# Substitutions in an antibody Fv modelled against a SinR family protein

The target was a SinR family protein from Lactobacillaceae.

Target sequence: MKPLVKTYMITYDLSKPGQDYSDFKKILTEDISNGVWCHFWDSSYLFQTNLTANEAMDKLRPAIDSTDRVIIVEAAKDHQGWMTDKQWDYINKMF

Starting Fv, with VH and VL each numbered sequentially: VH: EVQLVESGGGLVQPGGSLRLSCAASGYDFRYSKMHWVRQAPGKGLEWVGMIIPAVGSTRFNPNFKDRFTISADTSKNTAYLQMNSLRAEDTAVYYCATFRDYPNALDYWGQGTLVTVSS VL: DIQMTQSPSSLSASVGDRVTITCKSSQSLTVKYDGESPLAWYQQKPGKAPKLLIYWASKLQSGVPSRFSGSGSGTDFTLTISSLQPEDFATYYCQQSQGGTYTFGQGTKVEIK

Folding the sequences together gives this model.
Amino acid sequence: MKPLVKTYMITYDLSKPGQDYSDFKKILTEDISNGVWCHFWDSSYLFQTNLTANEAMDKLRPAIDSTDRVIIVEAAKDHQGWMTDKQWDYINKMF
Amino acid sequence: EVQLVESGGGLVQPGGSLRLSCAASGYDFRYSKMHWVRQAPGKGLEWVGMIIPAVGSTRFNPNFKDRFTISADTSKNTAYLQMNSLRAEDTAVYYCATFRDYPNALDYWGQGTLVTVSS
Amino acid sequence: DIQMTQSPSSLSASVGDRVTITCKSSQSLTVKYDGESPLAWYQQKPGKAPKLLIYWASKLQSGVPSRFSGSGSGTDFTLTISSLQPEDFATYYCQQSQGGTYTFGQGTKVEIK
């Protein structure tokens, strides 16, 4: 049985400048998504994982403080936006 | 059930070194902060520092950064406090502590291990 | 670095008394959202590890009796024991966690009168 891989969008507001978001980004890009992500501005990622949103948040928890805000939502195939052609190449690989 | 067990305390001479261990069980060690807190005899609590075991990132009370290091072995669910250049003022009970929820408070503590720095 | 100052350093009280302990931070402990302050209260009995009582300034930890309450915001925080019980004679510590570093107050010893 192959693992089900889902696509998610995460957005966040991390109130501490610098160090805490480095740990957050490392866990997200290495442990949660295993390198399958795209990132076009500081506050958001689109990524794939076989984890649930709850499981992904459990891994992010040590890098999150009580003043931070984070939400993960599963991304359905119905997507659209205003992006460059090159950015769409990356985004469409997630779907 | 969350359990934290410190070990490695004992008597050491000034200038010496000692490594404390904190064996953890009953929760996800990799993705929870592990803290070290000490208490000198008759004194209050003093935060030493912490580690995020999954990434190895540490933070320290500035008073200890040059002499103490914190590490973790995720295969053994164990955190370590390496103390070097020990002084009599480092005599204390050393606790490890963690939390299971988001409040950044320490809801699980070990029993403590005594370090005595004396000639 | 944020310093925490507790008042009083010690107090004597009888069973049934209302006890108030204050904690003042050198900087405001404000959260960006929902007004939650990164401030905790601990109880410690001799020879034992500390026990968490209150987190986020006012949230009661599971299993802690409802006679314990926390209040305050900004720089000024209060732990209240509404009716002191024999098991409440202990030392109490406040602790801030803003900025990823932790600081404890010096402690308040609550003794039998």

None of these binders was made or assayed; all structures and binding effects are predictions.

## VH Ser57 to Arg and VL Tyr33 to Phe

VH Ser57 hydrogen-bonded to target Asp23, while VL Tyr33 hydrogen-bonded to target Asp13 and contacted Arg69. Predicted binding with Arg and Phe worsened relative to the baseline, initially the starting Fv. The mutant had no reliable pose, but removing hydroxyls that faced aspartates was a plausible cost.

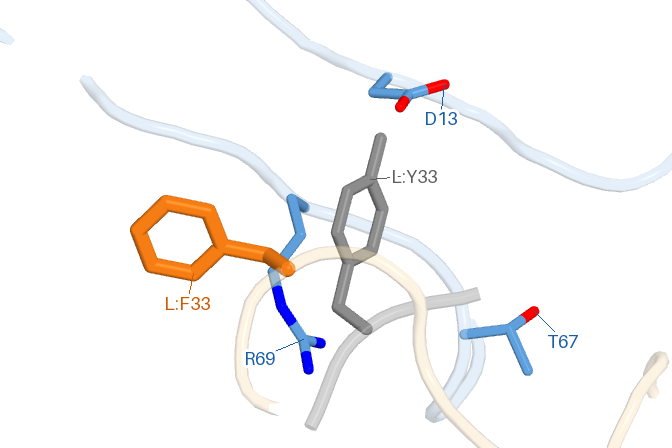
VL Tyr33 to Phe is shown with target Asp13, Thr67 and Arg69, with the old side chain gray, the new one orange and target residues blue. The close-ups each come from a single predicted structure, whose polar contacts are dashed; the text follows the consensus of the predictions, so the two can differ.

## VH Ser57 to Leu and VH Asn104 to Asp

VH Ser57 bonded to target Asp23, and VH Asn104 rested against target Asp65. Judged against the baseline, the pair conferred diminished predicted binding. Its placement was uncertain. Leucine could not supply the hydrogen bond, and the new aspartate may have repelled target Asp65.

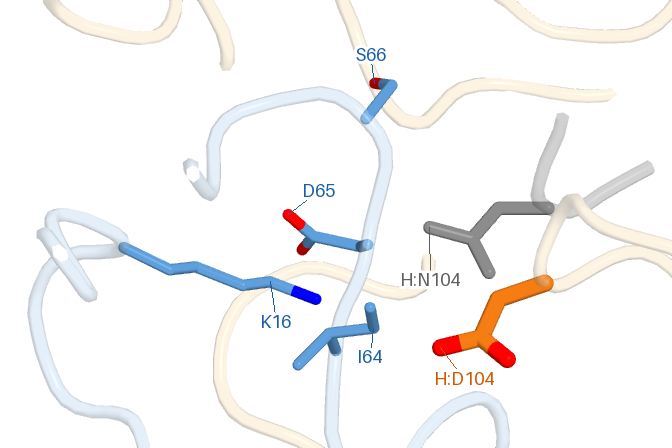
VH Asn104 to Asp is shown with target Lys16, Ile64, Asp65 and Ser66.

## VH Val55 to Leu and VH Tyr102 to Phe

VH Val55 packed against target Asp23, Lys26 and Ile27; VH Tyr102 had no stable contact. The mutant underperformed the baseline in modelled binding. No dependable complex emerged, although the longer leucine may have crowded the target helix.

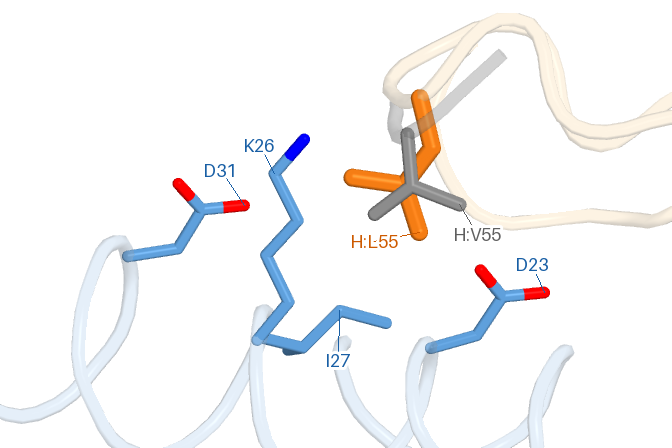
VH Val55 to Leu is shown with target Asp23, Lys26, Ile27 and Asp31.

## VH Ser57 to Thr and VH Arg59 to Tyr

VH Ser57 bonded to target Asp23, and VH Arg59 grazed target Gln19, Asp20 and Asp23. When both substitutions were introduced, predicted binding was weakened. The pose was unresolved. Threonine retained a hydroxyl, so its extra methyl or the loss of positive charge near the aspartates could have been responsible.

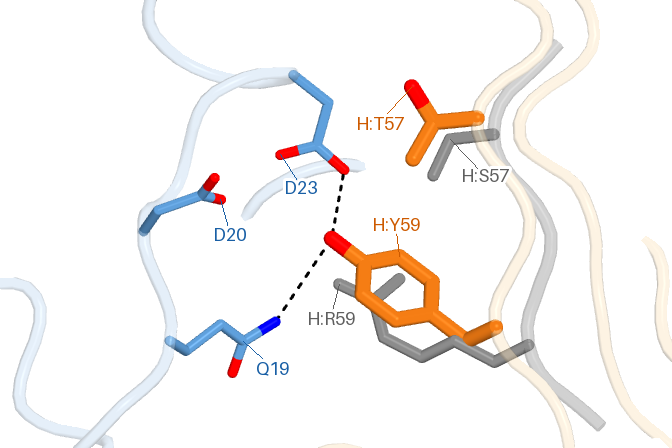
VH Arg59 to Tyr and VH Ser57 to Thr are shown with target Gln19, Asp20 and Asp23.

## VH Tyr31 to Arg and VH Val55 to Leu

VH Tyr31 packed against target Ile27, Asp31, Lys59 and Pro62 and hydrogen-bonded to Asp31. VH Val55 lay on target Asp23, Lys26 and Ile27. The mutant likely ranked below the baseline as a binder. It could not be positioned confidently; arginine may have replaced the ring's packing poorly while bringing positive charge near target Lys59.

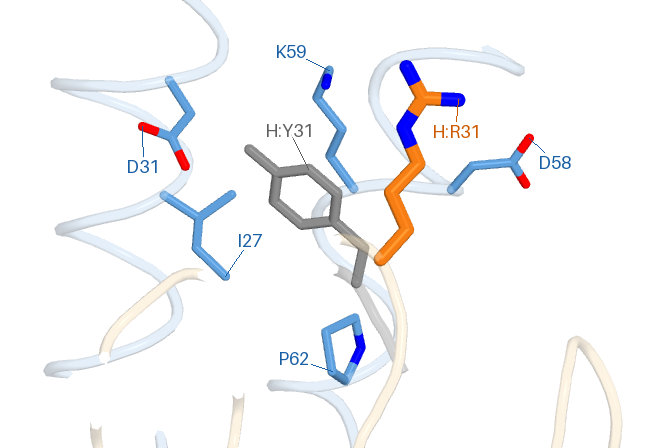
VH Tyr31 to Arg, laid onto the earlier design's pose, is shown with target Ile27, Asp31, Asp58, Lys59 and Pro62.

## VH Tyr102 to Leu and VL Asp34 to Asn

VH Tyr102 lacked a consistent partner, whereas VL Asp34 formed a salt bridge with target Arg69. Computed binding with these substitutions worsened. The binding mode was unclear, but neutral asparagine would have forfeited the charge pairing.

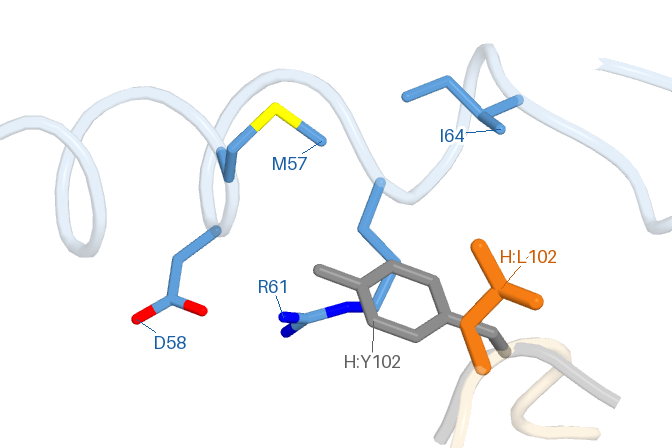
VH Tyr102 to Leu is shown with target Met57, Asp58, Arg61 and Ile64.

## VH Tyr31 to Pro and VL Val31 to Gly

VH Tyr31 bonded to target Asp31 and packed across neighbouring residues; VL Val31 touched target Thr67. Compared with the baseline, the substitutions conferred weaker predicted binding. No trustworthy pose was obtained. Both removed packing surface and may have disturbed their loops, proline by constraining the backbone and glycine by loosening it.

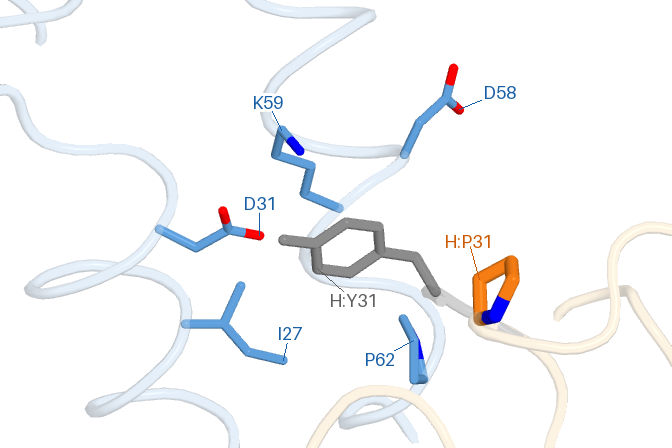
VH Tyr31 to Pro is shown with target Ile27, Asp31, Asp58, Lys59 and Pro62.

## VL Lys32 to Tyr and VL Gly100 to Lys

VL Lys32 formed a salt bridge with target Asp13, and VL Gly100 brushed target Lys16 and Asp65. This mutant fell short of the baseline in predicted binding. Its contacts could not be assigned, but losing the salt bridge or placing lysine near target Lys16 may have contributed.

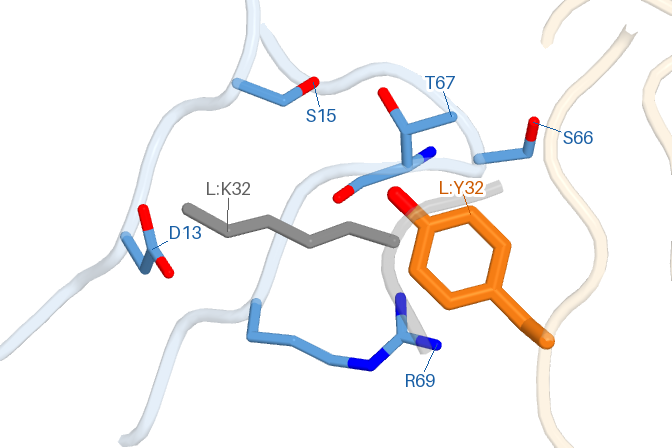
VL Lys32 to Tyr, laid onto the earlier design's pose, is shown with target Asp13, Ser15, Ser66, Thr67 and Arg69.

## VH Val55 to Thr and VL Val31 to Ile

VH Val55 packed against target Asp23, Lys26 and Ile27, and VL Val31 against target Thr67. With both introduced, modelled binding was improved, and the mutant became the baseline. VH Thr55 preserved the packing and added a hydrogen bond to target Asp23, while VL Ile31 met target Ser66. Unlike leucine, threonine kept valine's shape and offered a hydroxyl, which probably suited this partly polar surface. The two contributions were not separated.

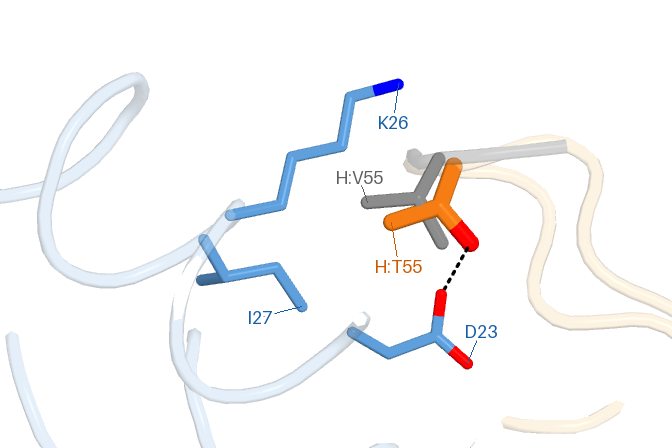
VH Val55 to Thr is shown with target Asp23, Lys26 and Ile27.

## VH Tyr31 to Asn and VL Gly99 to Tyr

VH Tyr31 supplied packing and a hydrogen bond at target Asp31; VL Gly99 had no persistent contact. The mutant was predicted to rank far below the baseline. Its orientation was undetermined. Like arginine and proline, asparagine lacked the aromatic ring, and tyrosine may have been too bulky for the VL loop.

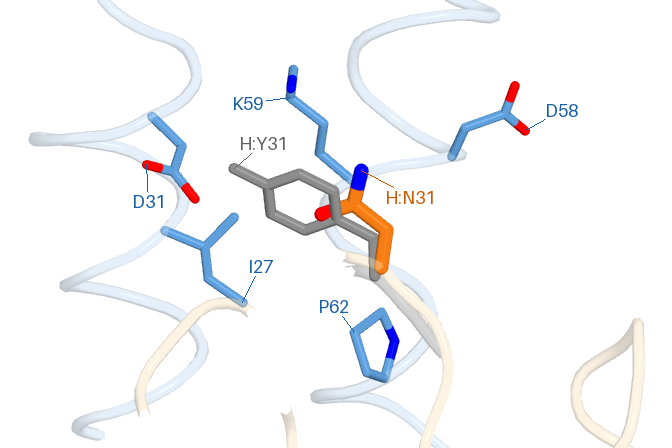
VH Tyr31 to Asn is shown with target Ile27, Asp31, Asp58, Lys59 and Pro62.

## VH Ala54 to Asn and VL Tyr33 to Asp

VH Ala54 scarcely reached target Asp31. VL Tyr33 bonded to target Asp13 and packed against Asp13 and Arg69. Predicted binding with these substitutions worsened sharply, and no credible pose remained. Aspartate, like phenylalanine, lacked the donor hydroxyl; it also removed the ring and may have repelled target Asp13.

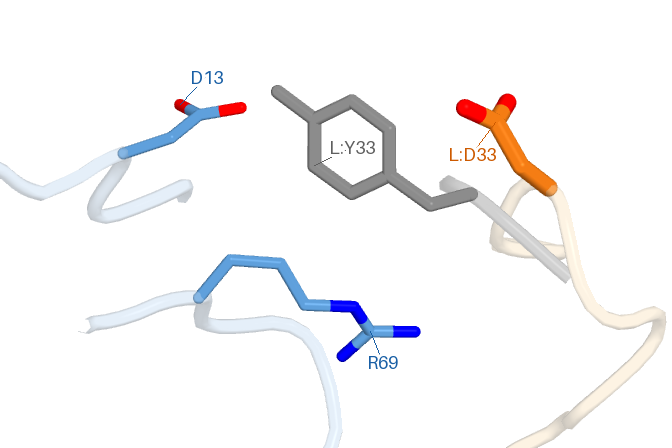
VL Tyr33 to Asp is shown with target Asp13 and Arg69.

## VH Ala54 to Val and VL Gln98 to Tyr

VH Ala54 and VL Gln98 only grazed target Asp31 and Thr67, respectively. The pair conferred greatly improved predicted binding and was carried into the baseline. VH Val54 packed against target Ile27, and VL Tyr98 against target Thr67, suggesting that both filled underused space.

Elsewhere, VH Lys33 gained a salt bridge with target Asp65 and a hydrogen bond to the Ile64 backbone. These gains apparently outweighed the lost bridge between VL Lys32 and target Asp13, and the approach of VH Arg30 to the like-charged target Lys59.

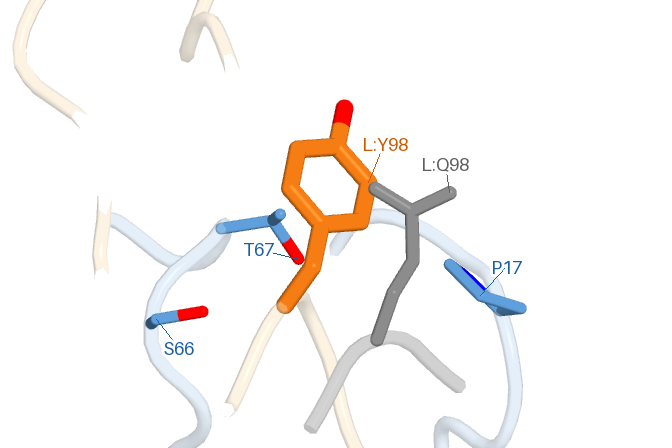
VL Gln98 to Tyr is shown with target Pro17, Ser66 and Thr67.

## VH Asp101 to Gly and VL Pro38 to Ala

VH Asp101 lightly touched target Arg61, and VL Pro38 packed against target Ser66. The mutant underperformed the baseline in computed binding. VH Gly101 made no stable contact, and VL Ala38 only skimmed target Ser66. Although VL Lys32 regained its salt bridge and VH Arg30 left target Lys59, hydrogen bonds from VH Lys33 to target Ile64 and VL Gly99 to target Ser66 disappeared. A looser hold on this target loop was the likely cause.

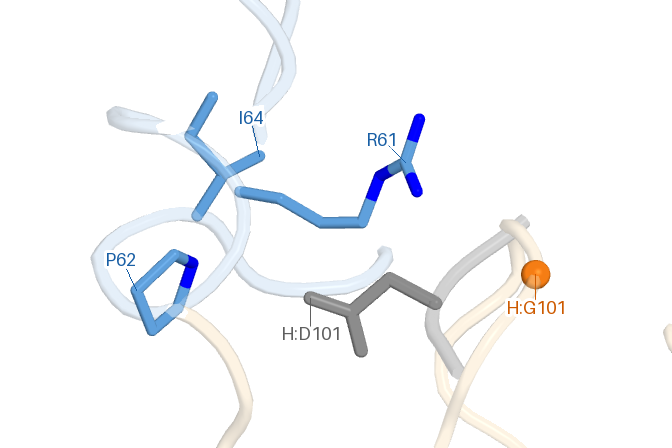
VH Asp101 to Gly is shown with target Arg61, Pro62 and Ile64.

## VH Lys33 to Trp and VL Tyr98 to Lys

VH Lys33 engaged target Pro62, the Ile64 backbone and Asp65, while VL Tyr98 covered target Thr67. On introducing both substitutions, predicted binding was severely weakened. The complex was not reliably modelled. Tryptophan could not form the salt bridge, and lysine probably packed less well than the flat ring.

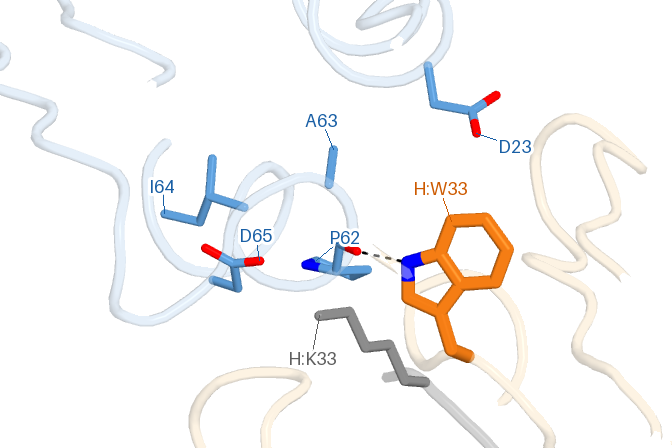
VH Lys33 to Trp is shown with target Asp23, Pro62, Ala63, Ile64 and Asp65.

## VH Asp101 to Trp and VL Pro38 to Asn

VH Asp101 brushed target Arg61, and VL Pro38 rested on target Ser66. This mutant likely ranked far below the baseline as a binder. VH Trp101 packed against target Arg61 and VL Asn38 hydrogen-bonded to target Ser66, but VH Lys33 lost its bonds to target Ile64 and Asp65. Added bulk or the loss of proline's rigidity may have shifted the interface, at a cost the new contacts did not repay.

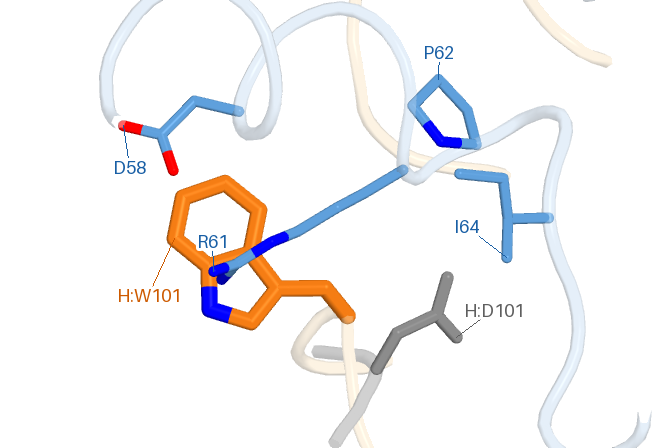
VH Asp101 to Trp is shown with target Asp58, Arg61, Pro62 and Ile64.

## VH Asp101 to Gly and VH Asn104 to Phe

VH Asp101 made marginal contact with target Arg61, and VH Asn104 no longer had a steady partner. Predicted binding with this pair improved, making it the baseline. VH Gly101 remained marginal, but VH Phe104 packed across target Ile64, Asp65 and Ser66. VH Tyr102 settled against target Arg61, VL Trp56 met target Ser66, and VH Arg30 moved away from target Lys59.

The uncharged ring plausibly covered the loop without the repulsion expected of aspartate. Glycine at VH 101 had also appeared in a poorer mutant, so its own effect remained uncertain.

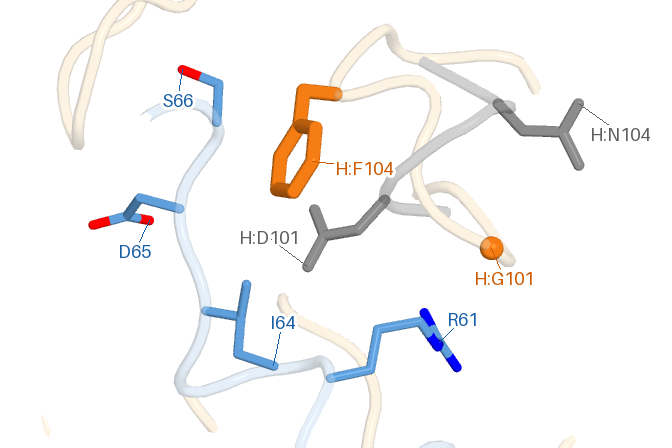
VH Asn104 to Phe and VH Asp101 to Gly are shown with target Arg61, Ile64, Asp65 and Ser66, with the old binder laid onto the new pose.

## VL Ile31 to Tyr and VL Tyr98 to Gly

Both original residues packed against target Thr67. Relative to the baseline, the substitutions conferred greatly diminished predicted binding. VL Tyr31 bonded to target Asp13 and packed against Arg69, and VL Ser97 bonded to target Ser66, but VL Gly98 barely reached the surface. VL Tyr33 and Gly99 lost their bonds to target Asp13 and Ser66, respectively, and VH Tyr102 lost its packing on target Arg61. The new tyrosine probably displaced VL Tyr33 while target Thr67 lost its cover.

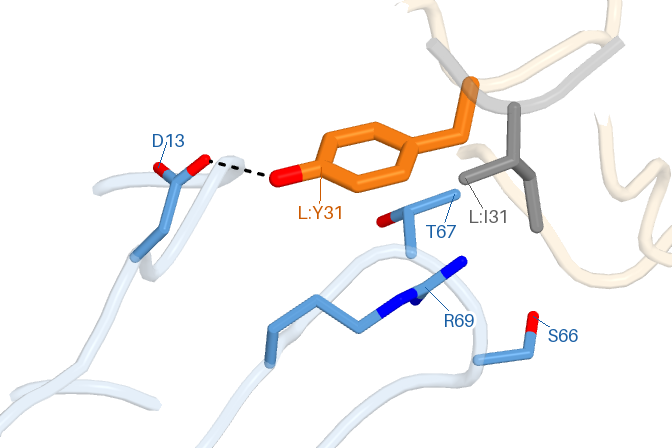
VL Ile31 to Tyr is shown with target Asp13, Ser66, Thr67 and Arg69.

## Final design and target preferences

The best design carried VH Ala54 to Val, Val55 to Thr, Asp101 to Gly and Asn104 to Phe, with VL Val31 to Ile and Gln98 to Tyr. Its interface was confidently modelled, and its predicted binding far exceeded that of the starting Fv.

Final sequence: VH: EVQLVESGGGLVQPGGSLRLSCAASGYDFRYSKMHWVRQAPGKGLEWVGMIIPVTGSTRFNPNFKDRFTISADTSKNTAYLQMNSLRAEDTAVYYCATFRGYPFALDYWGQGTLVTVSS VL: DIQMTQSPSSLSASVGDRVTITCKSSQSLTIKYDGESPLAWYQQKPGKAPKLLIYWASKLQSGVPSRFSGSGSGTDFTLTISSLQPEDFATYYCQQSYGGTYTFGQGTKVEIK

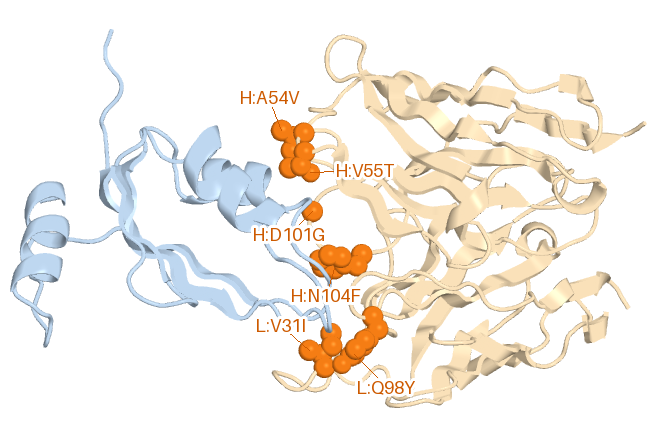
The whole final complex is shown with the target pale blue, the binder pale orange and side chains that differ from the start as orange spheres.

Because substitutions came in pairs, individual preferences were inferred. On the target helices, the predictions favored small hydroxyl residues at VH 55 and 57 for Asp23, a compact hydrophobe at VH 54 for Ile27, and tyrosines at VH 31 and 102 for Asp31 and Arg61. Along the target loop from Pro62 to Thr67, they favored lysine at VH 33, aromatic rings at VH 104 and VL 98, proline at VL 38 and a medium aliphatic residue at VL 31. On the strands, target Asp13 and Arg69 were suited by tyrosine at VL 33 and aspartate at VL 34.

The predictions disfavored replacing these tyrosines, lengthening VH 55 or 57, placing acids beside target Asp13 or Asp65, and adding contacts at the expense of existing bonds to the target loop.